User: The target is a cupin domain-containing protein from Mucilaginibacter: MIIKKILAELGTTDRPLSKIIKTGDSFKTMAIGLKKGVTWRDHKAIMPTKLMVMEGRVTYVQGEKKVELDKFDDLDIPVNIVHSLQAAENSICILIQG
The starting nanobody, numbered sequentially along its chain, is: DVQLVESGGGVVQPGGSLRLSCVASGYTVSYQQEGWYRQAPGKEREKVAHISTSGSTYYADSAKGRFTISRDESKNTVYLQMNSLRPEDTAAYYCRAILSSEISEYWGQGTLVTVSS

The predicted pose of the binder on its target:
Amino acid sequence: MIIKKILAELGTTDRPLSKIIKTGDSFKTMAIGLKKGVTWRDHKAIMPTKLMVMEGRVTYVQGEKKVELDKFDDLDIPVNIVHSLQAAENSICILIQG
Amino acid sequence: DVQLVESGGGVVQPGGSLRLSCVASGYTVSYQQEGWYRQAPGKEREKVAHISTSGSTYYADSAKGRFTISRDESKNTVYLQMNSLRPEDTAAYYCRAILSSEISEYWGQGTLVTVSS
Repeated sequence: MIIKKILAELGTTDRPLSKIIKTGDSFKTMAIGLKKGVTWRDHKAIMPTKLMVMEGRVTYVQGEKKVELDKFDDLDIPVNIVHSLQAAENSICILIQG
Repeated sequence: DVQLVESGGGVVQPGGSLRLSCVASGYTVSYQQEGWYRQAPGKEREKVAHISTSGSTYYADSAKGRFTISRDESKNTVYLQMNSLRPEDTAAYYCRAILSSEISEYWGQGTLVTVSS
């Protein structure tokens, strides 16, 4: 199971973990694992993206804007806008793109 | 400007009920995520409940079966109906909104709930 694998690996790395759950011609679903204190550095989404927190707590950062997301919160990320994620706790997120 | 104003807090005996209201301005409820959080003295703020853009609800374990979140678009208001109140429910209760279109979150000023005999 992808989520169990990310949980098992989370304590072994200081970098974001990502795994594709499913992909098609016009969509992609990914799981992201972030150990507490890890930042997934600035990047852009090339497709409309829904971020869903499944475990933990992350801060979504977009320029001067910050939104804290707890377990089961979600947020729509716009296309081509630079953003990052900062893990306040060990966290698992799902990204639905497309 | 977005603003959230809570009301309905007060002192109630164990087993009692209260309904909290959160009147929103600057946006329309029902298309955003709204929630209720609480913070007891010396504790971290914790989520109690939220209602999603689709109308799906989530409740913390401490609230399930006793609390109900709802919203009324005609009054632009989010409610928390609290039944079977216990002393451990004593806290300041805060309304929160997450507005995806703005990439923003907003908090109310809070309303105090005290459950004591």

Reply: All structures and outcomes here are computed predictions, with no experimental measurement behind them.

User: What does T53S+S104K+E105Q do to the nanobody?

Reply: It gives a predicted gain and becomes the baseline. In CDR3, Q105 still rests against target V67 but lacks E105's hydrogen bond to the target's E68 backbone, while position 104 only grazes V67 either way. In CDR2, S53 comes just within reach of target D74, and H50 adds a hydrogen bond to the target's F72 backbone. A more positive binder may suit this acidic surface, though no single substitution can be credited.

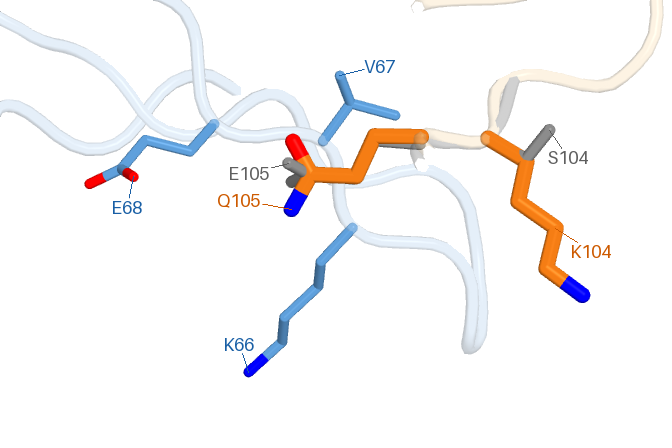
E105Q and S104K near target K66, V67 and E68, with old side chains gray, new ones orange and target residues blue. The close-ups each come from a single predicted structure, whose polar contacts are dashed; a bond that most other predictions lack is treated as absent in the text.

User: What about I103V in CDR3?

Reply: That is a predicted loss, so I103 stays. Isoleucine lies against target Y60, Q62, K65 and L75. Valine, one carbon shorter, trades L75 for K66, and binder S100 meets L75 instead. The shorter side chain may fill this patch less well in this baseline.

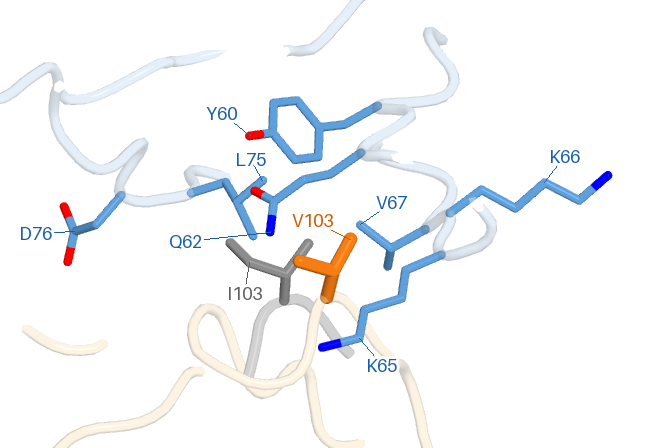
I103V among target Y60, Q62, K65, K66 and L75.

User: How does Y58P in CDR2 fare?

Reply: It brings a predicted gain and is carried forward. Proline sits against target F72, as tyrosine did. Binder R96 adds a salt bridge to target D70, H50 meets target D73, and I103 meets target V67, while S100 loses its hold on target D76. The benefit may come from a small shift in how the whole nanobody sits.

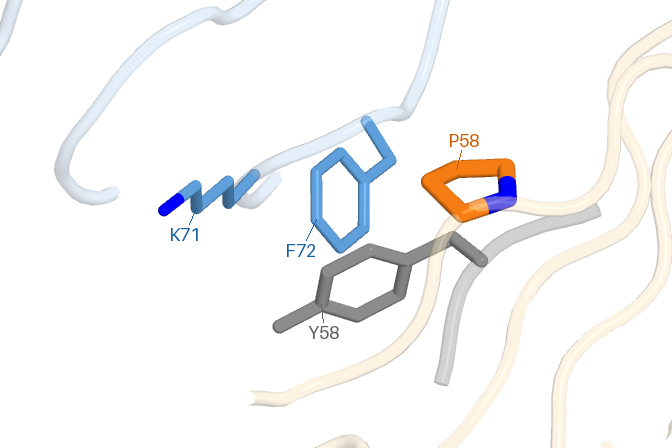
Y58P beside target K71 and F72.

User: And H50G+Y59G+R96Y?

Reply: The predicted loss is large, and the mutant has no reliable placement on the target. In the baseline, H50 lies against target F72 and D73, and Y59 only brushes F72. R96, in CDR3, forms salt bridges with target D70 and D73 and a hydrogen bond to the E68 backbone. Glycine removes the histidine ring and tyrosine removes the charge, so either could be responsible.

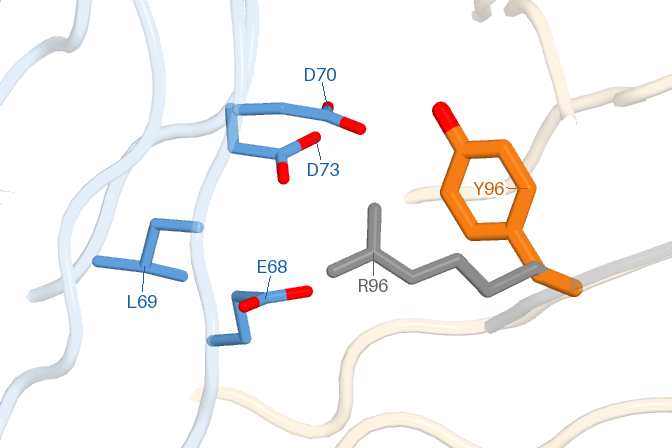
R96Y, overlaid on the baseline pose, with target E68, D70 and D73.

User: What happens with S100V+K104Y in CDR3?

Reply: A large predicted loss follows, with no dependable model of the complex. S100 only skims target D74, L75 and D76, and K104 skims target V67, so the old contacts explain little. Added bulk or the missing positive charge might matter.

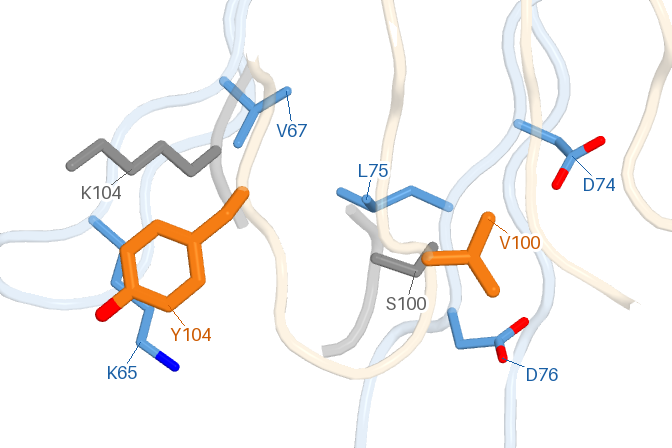
S100V and K104Y near target V67, D74, L75 and D76.

User: How about S53Y+P58F in CDR2?

Reply: This mutant shows a large predicted loss. F58 still contacts target F72, and Y53 lightly touches target K50 and D74, where serine had no steady partner. Binder Q33 moves from target D74 to D73, and H50 loses its contact with D73. Contacts gained by binder K47 and E102 do not compensate. The two rings may unsettle the fit, but their effects cannot be separated.

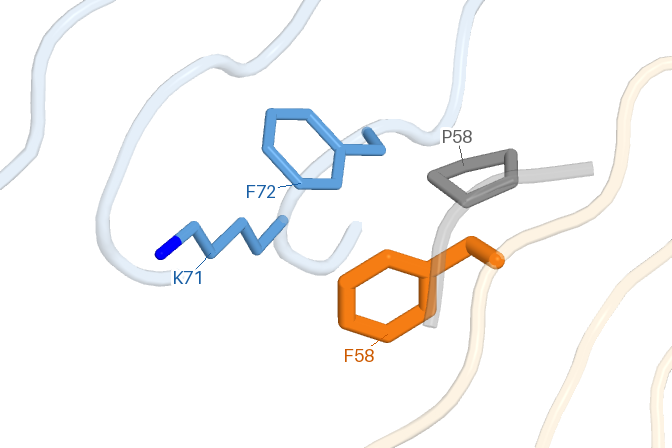
P58F next to target K71 and F72.

User: What is the outcome of P58L+Y59F+I103D?

Reply: It is a large predicted loss, and the binding position becomes uncertain. The baseline has P58 against target F72, Y59 at that residue's edge, and I103 against target Y60, Q62, K65, K66 and V67. Aspartate puts a charge where a hydrocarbon was nestled, a plausible cause, though the CDR2 substitutions may contribute.

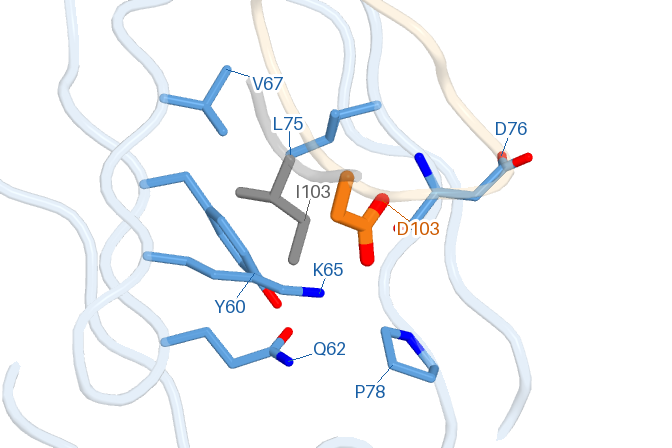
I103D with target Y60, Q62, K65, V67 and L75.

User: And Y59R+R96Y+I98K?

Reply: The result is a large predicted loss, with no trustworthy arrangement of the two proteins. Y59 has little contact to give up, but tyrosine cannot form R96's salt bridges, and I98 in CDR3 normally rests on target D73. Adding positive charges at 59 and 98 does not rescue this mutant, which suggests that where a charge sits matters.

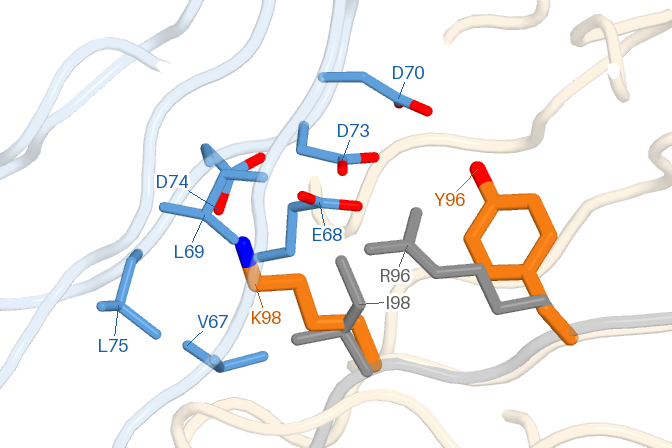
R96Y and I98K, overlaid on the baseline pose, near target E68, D70 and D73.

User: What does S100D+S101N in CDR3 do?

Reply: It produces a predicted loss. Where serine made only light contact, D100 sets a negative charge close to target D74 and D76, probably causing repulsion. N101 loses S101's faint touch on target K65, and binder R96 loses its salt bridge to target D70.

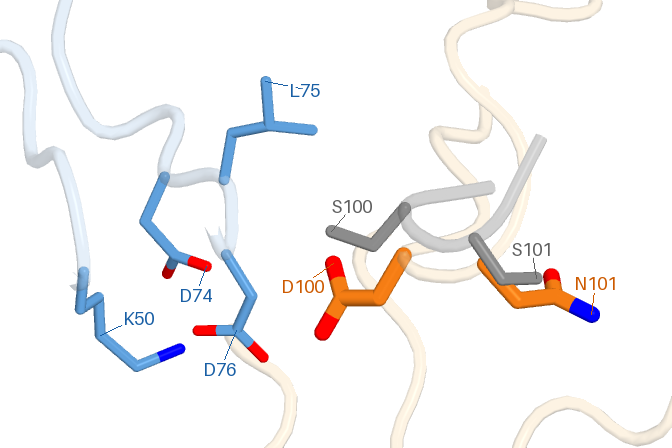
S100D and S101N near target D74, L75 and D76.

User: What about S100G?

Reply: The prediction is essentially unchanged, so S100 stays. Of serine's light contacts, glycine retains only the one with target L75, suggesting that this side chain contributes little. Binder S53 gains hydrogen bonds to target D74, without a net benefit.

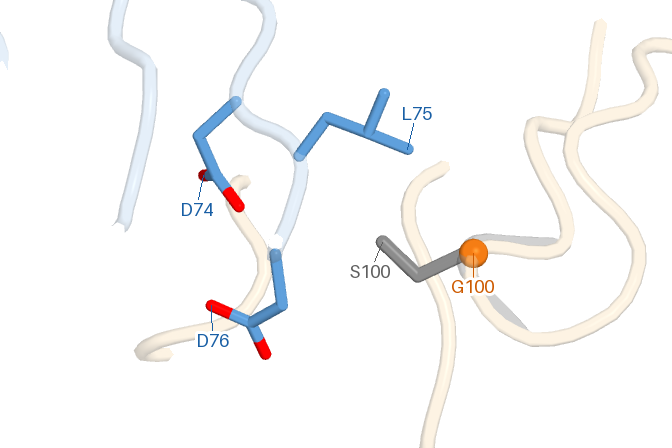
S100G beside target D74, L75 and D76.

User: How does Q33H in CDR1 turn out?

Reply: On its own it causes a large predicted loss, leaving the complex poorly defined. Q33 lies against target D74 and hydrogen bonds to its backbone. Histidine can form hydrogen bonds too, but its rigid ring probably cannot match the reach and angle of glutamine's flexible amide.

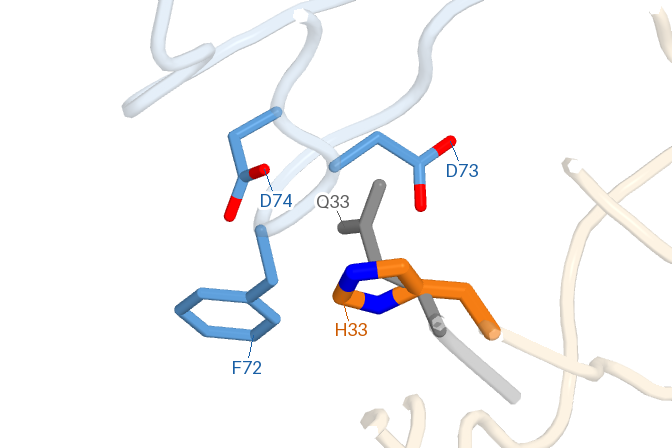
Q33H with target F72, D73 and D74.

User: And S100W?

Reply: Tryptophan leads to a large predicted loss, with no convincing docked structure. Serine sits at the fringe of target D74, L75 and D76, and glycine is tolerated there, so the likely problem is too little room for a big ring.

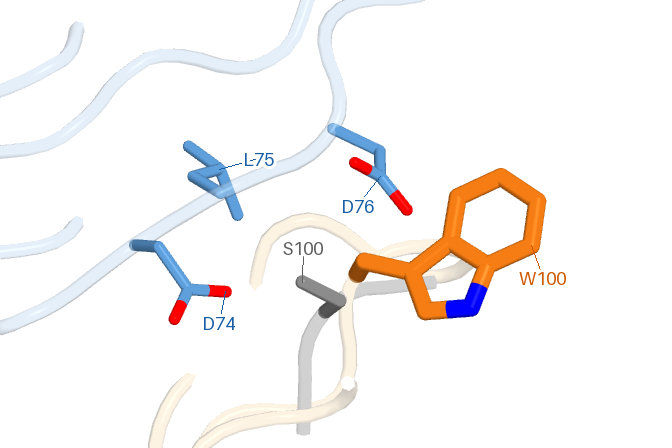
S100W near target D74, L75 and D76.

User: What comes of E34Q+I103V?

Reply: The pair yields a predicted gain and becomes the baseline. Position 34, in CDR1, has no steady target contact before or after. V103 keeps target Y60, K65, K66 and V67 but gives up Q62, while binder S53 gains hydrogen bonds to target K50 and D74. Since I103V alone was a predicted loss earlier, removing E34's negative charge may be what helps. However, E34Q is not tested alone, and Y58P has since changed the background.

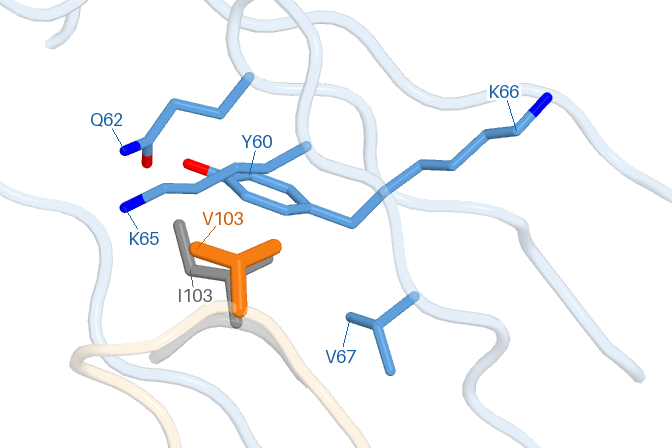
I103V among target Y60, Q62, K65, K66 and V67.

User: How about Y59E+R96Q+E102D?

Reply: That gives a large predicted loss, and the nanobody cannot be placed with confidence. Y59 and the CDR3 residue E102 make only marginal contact, with target F72 and K65 respectively. R96Q is the likelier cause, since neutral glutamine cannot form salt bridges with target D70 and D73, though the extra negative charge at 59 could also hurt.

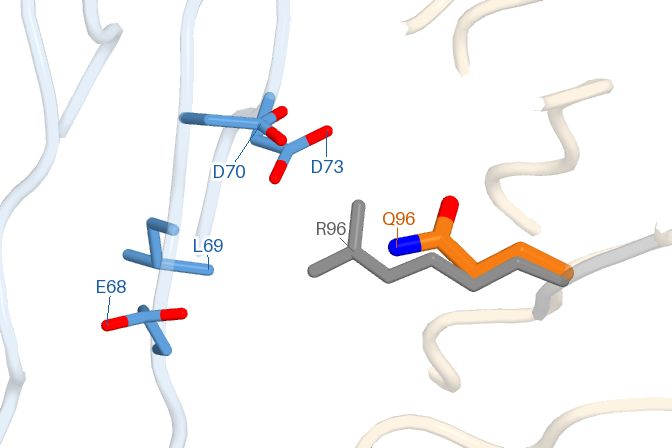
R96Q, overlaid on the baseline pose, with target E68, D70 and D73.

User: What does S53P+P58L+V103N do?

Reply: A large loss is predicted, with no settled binding mode. Proline lacks both the hydroxyl and the backbone NH that serine offers for hydrogen bonding near target K50 and D74. Leucine changes the shape facing target F72, and asparagine puts a polar group where valine lay against target Y60 and V67. Any of these could contribute.

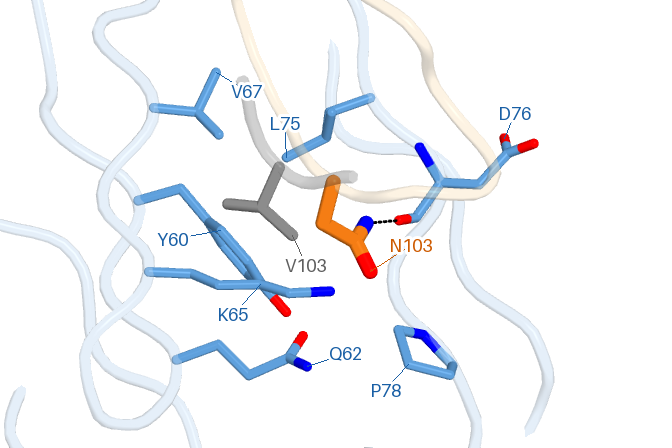
V103N with target Y60, Q62, K65 and V67.

User: And Q33H+R96Y+V103Y?

Reply: This is a large predicted loss, without a credible model of the interface. Q33H was already damaging alone. Here R96's salt bridges are removed as well, and a bulky ring replaces the valine beside target Y60, K65, K66 and V67, so the individual costs are unknown.

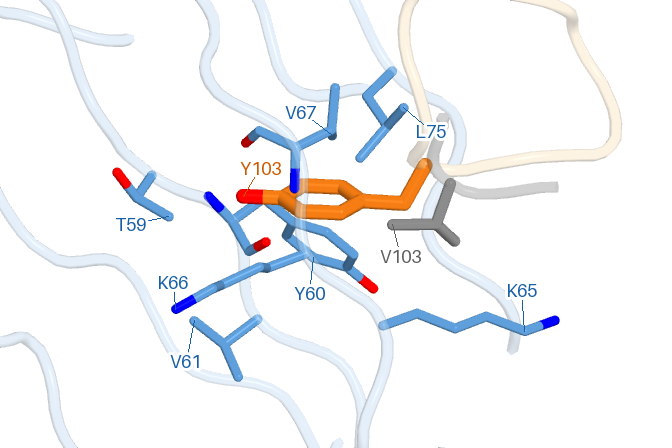
V103Y, overlaid on the baseline pose, near target Y60, K65, K66 and V67.

User: Which design is best overall?

Reply: The one carrying E34Q+T53S+Y58P+I103V+S104K+E105Q, which shows a large predicted gain over the start and a confidently modelled interface.
Its sequence is: DVQLVESGGGVVQPGGSLRLSCVASGYTVSYQQQGWYRQAPGKEREKVAHISSSGSTPYADSAKGRFTISRDESKNTVYLQMNSLRPEDTAAYYCRAILSSEVKQYWGQGTLVTVSS

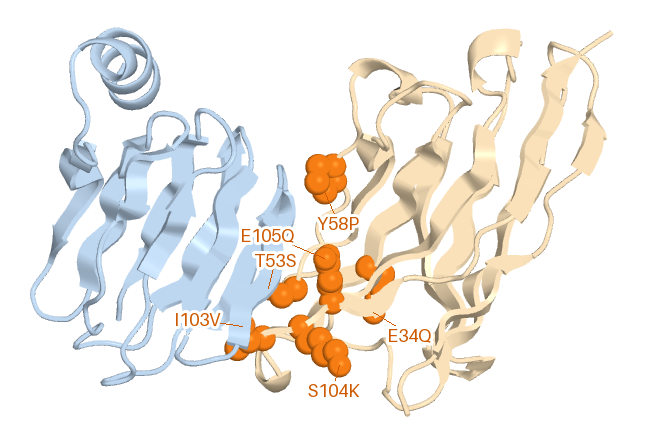
The final complex, with the target pale blue, the binder pale orange and side chains that differ from the start as orange spheres.

User: What does this target want from a binder?

Reply: The predictions favor positive charge placed against target D70 and D73. Binder R96 and framework K47 form salt bridges with both, supported by Y37's hydrogen bond to D70 and I98's contact with D73. Every mutant replacing R96 shows a large predicted loss, although each carries other substitutions too.

Around target F72 and D74, they favor H50 and a compact proline at 58 against the phenylalanine, with glutamine at 33 and serine at 53 hydrogen bonding to D74. The patch around target Y60 and V67 appears to suit a modest, branched hydrophobic residue at 103, with Q105 alongside. Position 100 does best kept small and uncharged.

The clearest things to avoid are histidine at 33 and tryptophan at 100, each a large predicted loss alone. Combined substitutions also argue, less firmly, against negative charge near target D74 and D76, polar or aromatic residues at 103, and removing R96's charge.